The target is a YceI family protein from Cytophagales.

Target sequence: MTIIFNYLFTQTRDGFITRVPVRIQAGGLLEKGINLDTFNLNGVDLHQWMGKSLDVDIEGGIYSISGLADQ

Starting antibody Fv, numbered sequentially along each chain: VH: QVQLVQSGAEVKKPGSSVKVSCKASGGSISNSLFSWVRQAPGQGLEYLGYIIVIFAKINYNEKFKGRVTITADKSTSTAYMELSSLRSEDTAVYYCARKLLSSAESGGSLHVWGQGTMVTVSS VL: DVVMTQSPLSLPVTLGQPASISCRSSQSLQRSNGNNYLNWFQQRPGQSPRRLIYKASNRASGVPDRFSGSGSGTDFTLKISRVEAEDVGVYYCMQDRQDPFTFGQGTKLEIK

A model of the two together, with the target as the first chain:
């Protein structure tokens, strides 16, 4: 399914805060409210995902992000 | 047990609108995705769109763009689909289907289906 | 949109014999996590659809083990190892890899 980045993350000055439990690609679980002090996680520059539609699968309350949605 | 109960059959005139309800049992719908699917008589399944309730995030099938409105009401645990400018080819059974996003069985889509709502569009 | 093509569209089967239904997609249904986002549904006469298989090969709860799904990428198969009278109905594949979700045309399984 397609979900815009800004539904899953809140931008901070130095990074992002998760709004729901997420996994980024093959990464570990990031709980709701975790502060990400970096724009790079698991080989992904999260800054490039801002405002973009993401490819998401939701299972067990976890939003697993595989990358940008095909447009 | 999660169940979806849809509103009753409707007969509508061309050019009017219909709003179908889908009430969920078993608690909050906040962690749910509700899909709408229709089936014309003797035909296959056609996907209309979905809503992710917690975000009020809606994706429509572009084929129905401008005619379909999908909403949800958390206070009544009810999802809605409204189809406007009805034509005779909109005659179909309309299904809601639910994905429980937080359950252990949340893999895949369209996990639980409503009983269907027959909408007949005739003059 | 991802086009889903089922084969055959009509499948007469003798009770107790195997059945096989093919589903092909116009685009890969695989994500980078290796999962294939392909579902199978059964619709018995006069009933709502029921989910059989999700993520290409996982049986939904309460689905008999005579149903199995396989395939990856663009080619998928639903198999029924021994057809029973209750298996009569229409079978649909559906992709949930990409919006909008799309169905195959359906395969009508009949006993004879």
């Amino acid at each position: 399914m397609t979900i815009i980045f800004n539904y899953l993350f809140t931008q901070t000055r130095d990074g992002f805060i998760t709004r729901v439990p997420v996994r980024i690609q093959a990464g570990g679980l990031l709980e709701k409210g975790i502060n990400l002090d970096t724009f790079n996680l698991n080989g992904v520059d999260l800054h490039q995902w801002m405002g973009k539609s993401l490819d998401v699968d939701i299972e067990g309350g976890i939003y697993s992000i595989s990358g940008l949605a095909d447009q | 047990q999660v169940q979806l109960v849809q509103s009753g059959a409707e007969v509508k005139k061309p050019g009017s609108s219909v709003k179908v309800s889908c009430k969920a049992s078993g608690g909050s719908i906040s962690n749910s995705l509700f899909s709408w699917v229709r089936q014309a008589p003797g035909q296959g399944l056609e996907y209309l769109g979905y809503i992710i309730v917690i975000f009020a995030k809606i994706n429509y099938n572009e084929k129905f763009k401008g005619r379909v409105t999908i909403t949800a009401d958390k206070s009544t645990s009810t999802a809605y689909m409204e189809l406007s400018s009805l034509r005779s080819e909109d005659t179909a059974v309309y299904y809601c289907a639910r994905k429980l996003l937080s359950s252990a069985e949340s893999g895949g889509s369209l996990h639980v289906w409503g009983q269907g709502t027959m909408v007949t569009v005739s003059s | 949109d991802v086009v889903m093509t089922q084969s055959p569209l009509s499948l007469p089967v003798t009770l107790g014999q195997p059945a096989s239904i093919s589903c092909r997609s116009s685009q890969s249904l695989q994500r980078s996590n290796g999962n294939n986002y392909l579902n199978w549904f059964q619709q018995r006469p006069g009933q709502s659809p029921r989910r059989l298989i999700y993520k290409a090969s996982n049986r939904a709860s309460g689905v008999p083990d005579r149903f199995s799904g396989s395939g990856s990428g663009t080619d998928f198969t639903l198999k029924i190892s021994r057809v029973e009278a209750e298996d009569v109905g229409v079978y649909y594949c559906m992709q949930d890899r990409q919006d909008p979700f799309t169905f195959g045309q359906g395969t009508k399984l009949e006993i004879k």

All structures and binding outcomes described here are computed predictions, and none is measured.

The first mutant changes F to T at position 101 of the light chain, in CDR-L3. The starting design, which serves as the initial reference, has no reliable placement on the target, so light F101 has no assignable contacts. The mutant scores below the reference and is dropped. Its placement is also uncertain, leaving no structural explanation.

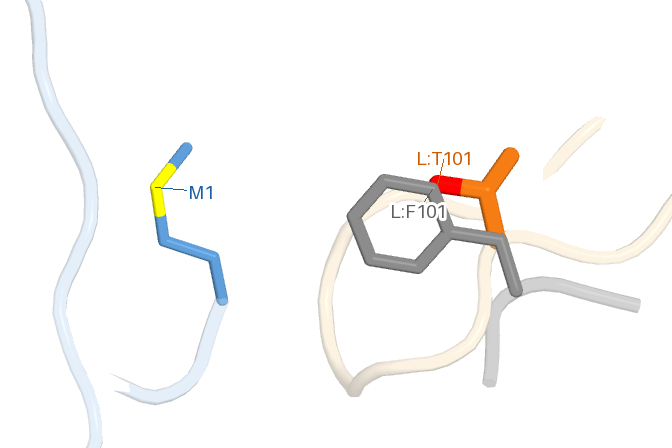
F to T at light position 101 near target M1, with the old side chain gray, the new one orange and target residues blue, as in all close-ups. In every panel, a dashed line is a polar contact in that particular model; the text goes by what most predictions agree on, which may be fewer bonds.

In CDR-L1, the second mutant changes R to Y at light position 31, where the arginine's partners are likewise unknown. It is predicted to bind worse, and the arginine stays. The edit trades a positive charge for an aromatic ring, but the modelled complex is too uncertain to show why that matters.

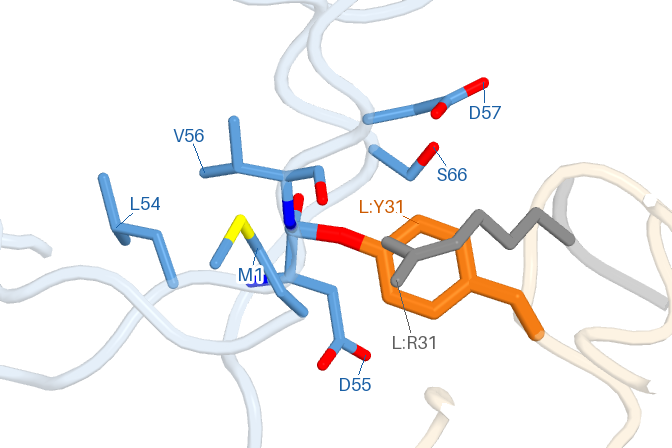
R to Y at light position 31, with target residues including D55, D57 and S66.

The third mutant combines S to N at position 103 and S to I at position 106 of the heavy chain, both in CDR-H3, with R to D at light position 31. None of the old residues has dependable contacts. Predicted affinity is lower, and all three edits are discarded. No clear binding mode emerges, and their effects cannot be separated.

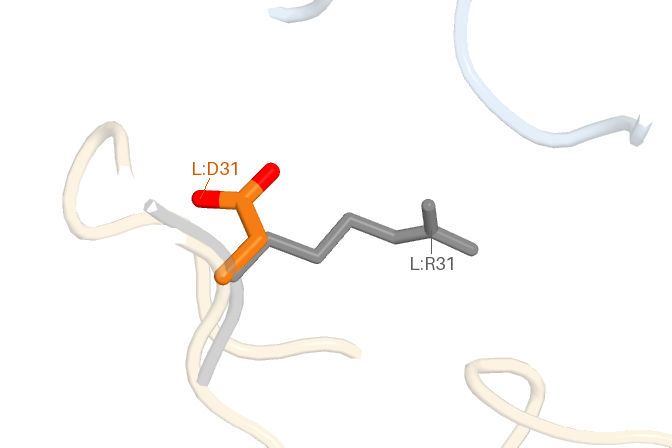
R to D at light position 31, with the old binder laid onto the new pose and no target residue close enough to draw.

The fourth mutant changes F to L at heavy position 55, in CDR-H2, again with no established contacts for the old residue. It is predicted to bind better and becomes the reference. The Fv now takes a defined position, with heavy L55 against target I3, Y7, L8 and Y63. A branched aliphatic side chain probably fits this hydrophobic cluster more easily than a larger, rigid ring.

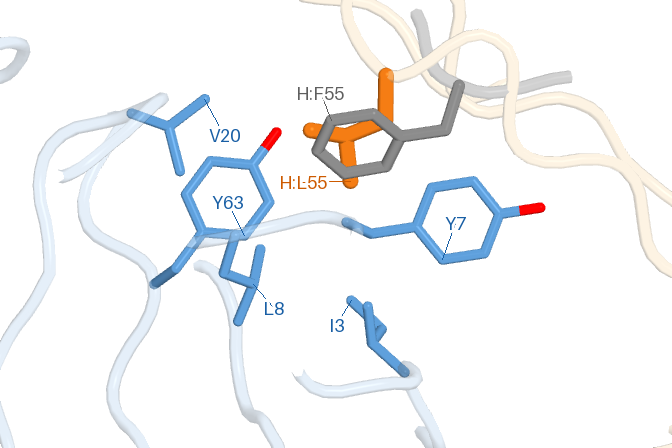
F to L at heavy position 55, with target I3, Y7, L8, V20 and Y63.

Two heavy-chain edits make up the fifth mutant: K to M at position 57 in CDR-H2 and L to D at position 100 in CDR-H3. Heavy K57 hydrogen-bonds to the backbone of target T2 and lies against I3 and Y7, while heavy L100 has no persistent contact. Predicted affinity is much higher, and both edits enter the reference. Heavy M57 keeps the packing without the hydrogen bond, and heavy D100 does not engage the target. Heavy Y50 and I52 now reach target M1, and heavy I54 reaches target V20. Lost are the backbone hydrogen bond from heavy L101 to target G60, the packing of light Y37 on target D57, and the salt bridge from light K55 to target E59. Methionine plausibly suits the nonpolar patch better than charged lysine, although this mutant does not isolate either edit.

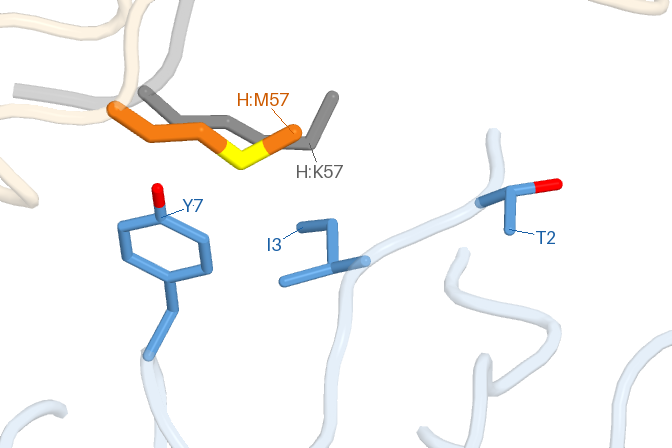
K to M at heavy position 57, with target T2, I3 and Y7.

The sixth mutant changes I to L at position 54, S to L at position 109 and H to D at position 111, all in the heavy chain. Heavy I54 rests on target V20, whereas the two CDR-H3 residues have no lasting contact. The modelled interaction gets stronger, and this mutant becomes the reference. Heavy L54 still meets V20, and heavy L109 and D111 remain unengaged. Light K55 gains a salt bridge to target D57, while heavy L55 loses a contact it had with target V20. A small repositioning may be responsible, but no single edit can be credited.

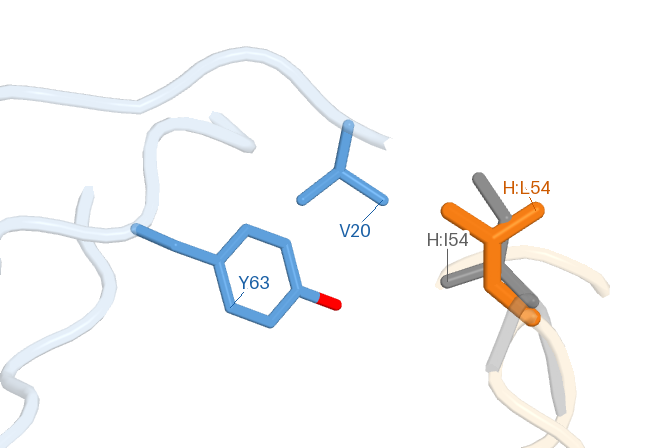
I to L at heavy position 54, with target V20 and Y63.

The seventh mutant changes L to V at heavy position 101, a CDR-H3 residue that leans on target I58 and shares a backbone hydrogen bond with target G61. It scores below the reference, so leucine is retained. Valine preserves both contacts, and light K55 gains a salt bridge to target E59. However, heavy Y50 and I52 leave target M1, and heavy S106 leaves E59. The shorter side chain may shift how the Fv sits.

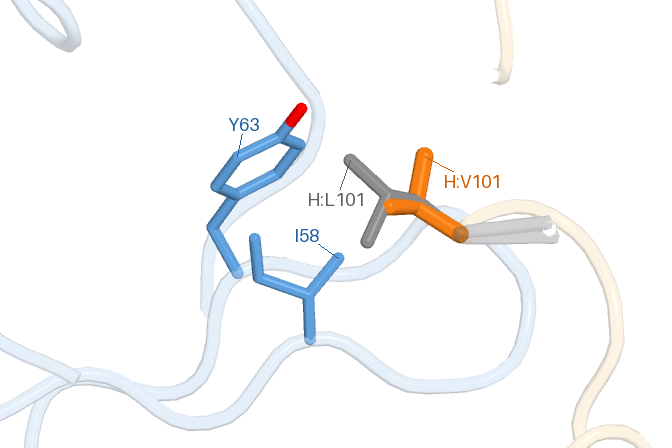
L to V at heavy position 101, with target I58 and Y63.

Next door, the eighth mutant changes S to Q at heavy position 102, where serine only grazes target G60 and G61. Predicted affinity is about the same, and the reference stands. Glutamine brushes the same glycines, apparently finding no use for its extra length.

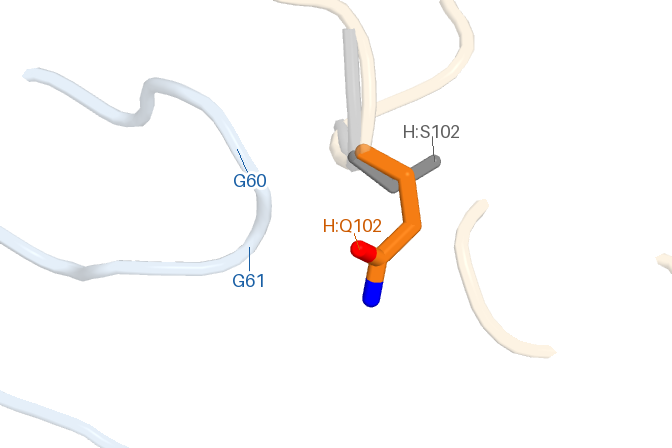
S to Q at heavy position 102, with target G60 and G61.

The ninth mutant changes S to K at light position 32, a CDR-L1 residue in marginal contact with target D55. It scores roughly level with the reference and is not kept. The lysine forms no stable contact, suggesting that a nearby acid is not enough to make a positive charge useful.

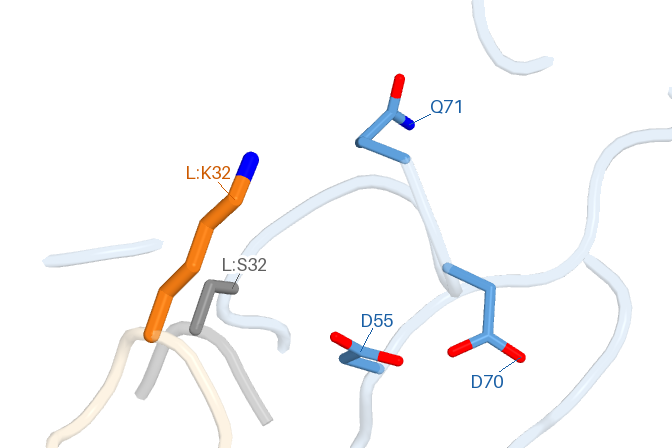
S to K at light position 32, with target D55, D70 and Q71.

The tenth mutant changes A to R at heavy position 104, where CDR-H3 skims target E59 and G60. The modelled interaction is essentially unchanged, and alanine stays. Arginine touches the same residues just as lightly and forms no salt bridge, consistent with a peripheral position.

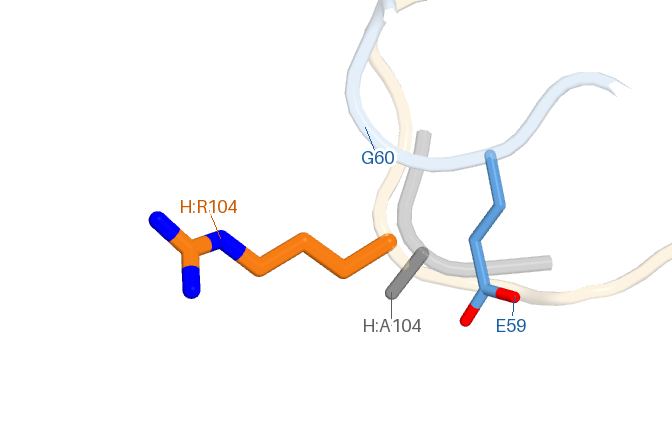
A to R at heavy position 104, with target E59 and G60.

The eleventh mutant changes L to Y at heavy position 55, where leucine sits among target I3, Y7, L8 and Y63. It is predicted to bind worse and is set aside. Tyrosine contacts target Y7 and R19, with backbone-mediated hydrogen bonds to both, but gives up I3, L8 and Y63. Heavy I52 also gains contact with target Y7, and heavy L109 with target M1. These additions apparently do not compensate for leaving the cluster, which seems to suit leucine better than either aromatic residue tried.

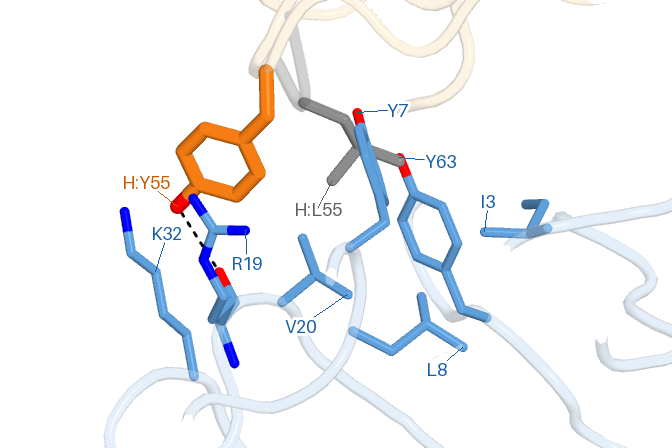
L to Y at heavy position 55, with target residues including I3, Y7, L8, R19 and Y63.

The twelfth mutant combines Y to F at heavy position 50 and A to I at heavy position 56, in CDR-H2, with R to N at light position 97, in CDR-L3. Heavy Y50 lies against target M1, heavy A56 grazes target Y7, and light R97 forms a salt bridge with target D70. Predicted affinity is lower, and none of the edits is kept. Heavy F50 and I56 reproduce the old contacts, whereas light N97 has no regular partner. The missing salt bridge is the likeliest cause, though that edit is not tested alone.

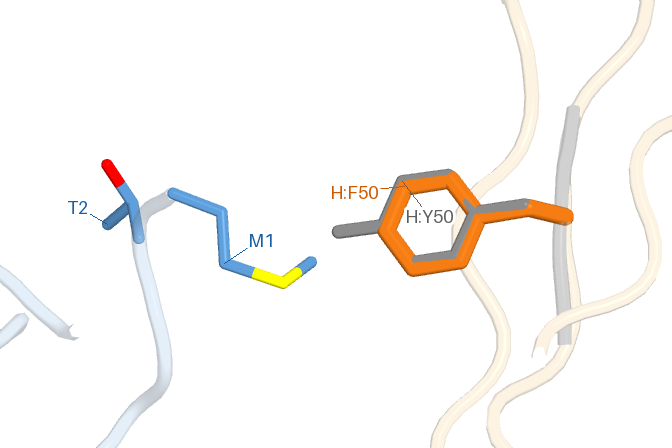
Y to F at heavy position 50, with target M1 and T2.

The thirteenth mutant changes L to K at position 55 and A to V at position 56 of the heavy chain. The leucine contacts target I3, Y7, L8 and Y63, and the alanine just reaches Y7. The modelled interaction gets much weaker, and the reference is retained. The Fv can no longer be placed reliably. A charge in the hydrophobic cluster is the probable cause, although the valine may contribute.

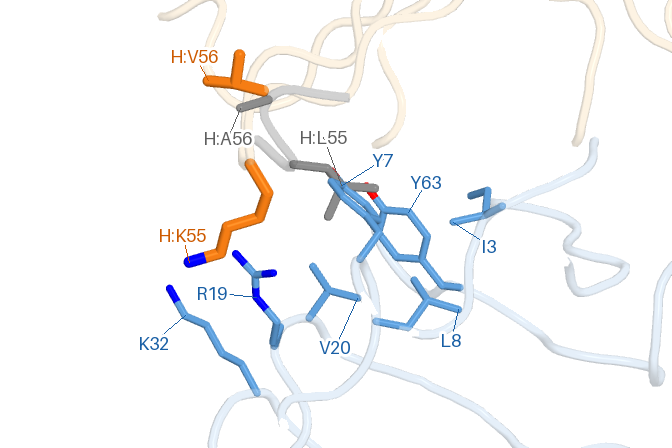
L to K at heavy position 55 and A to V at heavy position 56, with target residues including I3, Y7, L8 and Y63.

The fourteenth mutant changes R to H at light position 31. In the current reference, this arginine hydrogen-bonds to target T2 and lies against target D55, forming a salt bridge. The mutant scores below the reference and is dropped. Histidine hydrogen-bonds to target D55 and S66, and light R97 gains a salt bridge to D55. Meanwhile, light N33 loses its hydrogen bond to target D57, and heavy Y50 and I52 lose target M1. The shorter, mostly neutral histidine probably cannot replace arginine's reach and charge.

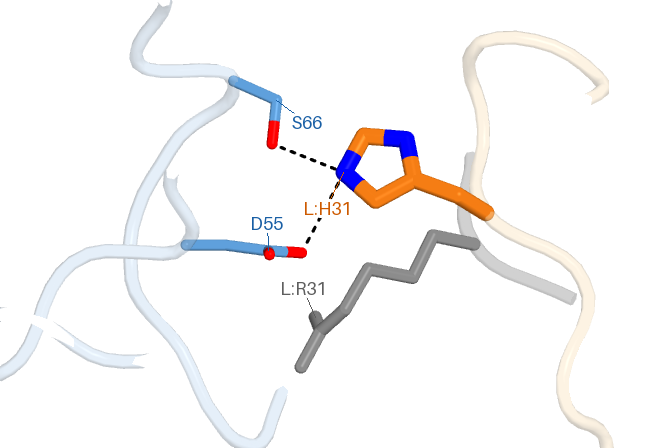
R to H at light position 31, with target D55 and S66 and the old binder laid onto the new pose.

The fifteenth mutant changes M to K at position 57 and A to S at position 104 of the heavy chain. The methionine rests on target I3 and Y7, and the alanine lightly touches target E59 and G60. It is predicted to bind worse, leaving the reference in place. Lysine keeps the I3 and Y7 contacts, and serine brushes only G60. Heavy Y50 and I52 lose target M1, while heavy L109 gains it. Together with the fifth mutant, this suggests that methionine helps seat CDR-H2, although both comparisons include a second edit.

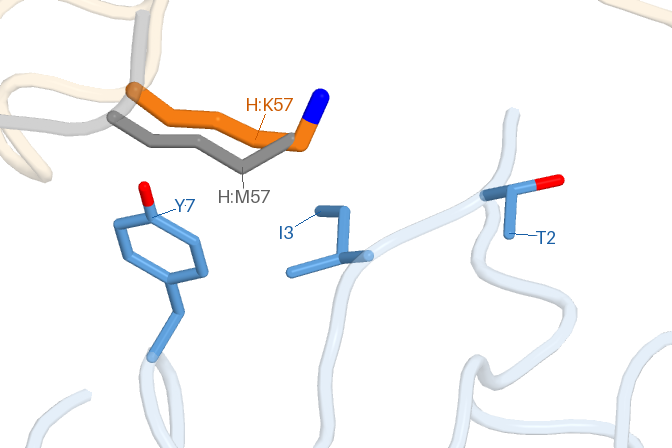
M to K at heavy position 57, with target T2, I3 and Y7.

The best design overall is the sixth mutant, which has a confidently modelled interface and is predicted to bind far better than the start. Its edits are all in the heavy chain: I to L at position 54, F to L at 55, K to M at 57, L to D at 100, S to L at 109 and H to D at 111.

Final sequence: VH: QVQLVQSGAEVKKPGSSVKVSCKASGGSISNSLFSWVRQAPGQGLEYLGYIIVLLAMINYNEKFKGRVTITADKSTSTAYMELSSLRSEDTAVYYCARKDLSSAESGGLLDVWGQGTMVTVSS VL: DVVMTQSPLSLPVTLGQPASISCRSSQSLQRSNGNNYLNWFQQRPGQSPRRLIYKASNRASGVPDRFSGSGSGTDFTLKISRVEAEDVGVYYCMQDRQDPFTFGQGTKLEIK

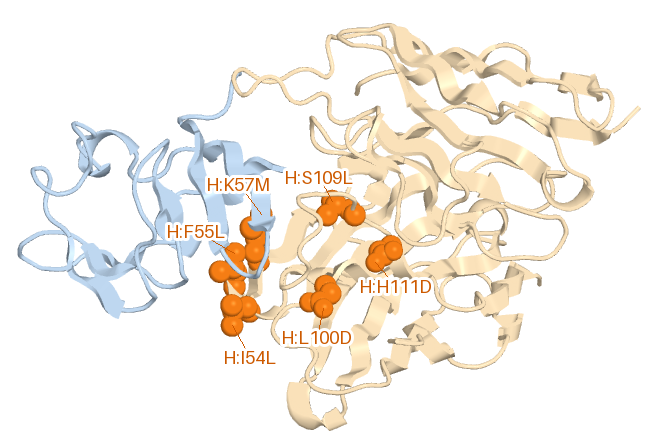
The whole final complex, with the target pale blue, the binder pale orange and side chains that differ from the start as orange spheres.

The predictions favor a binder that covers the target's hydrophobic patch with a nonpolar CDR-H2. The clearest preference is for leucine at heavy position 55, against target I3, Y7, L8 and Y63. Around it, heavy M57 covers target I3 and Y7, heavy L54 meets target V20, and heavy L33, Y50 and I52 gather on target M1. In CDR-H3, heavy L101 rests on target I58, and the backbones of heavy L101 and S103 pair with target G61 and G60, respectively.

Against the target's acidic residues, the predictions favor long cationic side chains and hydrogen-bond donors. Light R31 pairs with target D55, light R97 with target D70, and light K55, N33, N35 and Y37 with target D57. They argue against aromatic residues at heavy 55, valine at heavy 101 and replacing light R31. Less directly, combined edits argue against lysine at heavy 55 or 57 and removing the charge at light 97. The longer polar or charged residues tried at heavy 102, heavy 104 and light 32 bring no predicted benefit.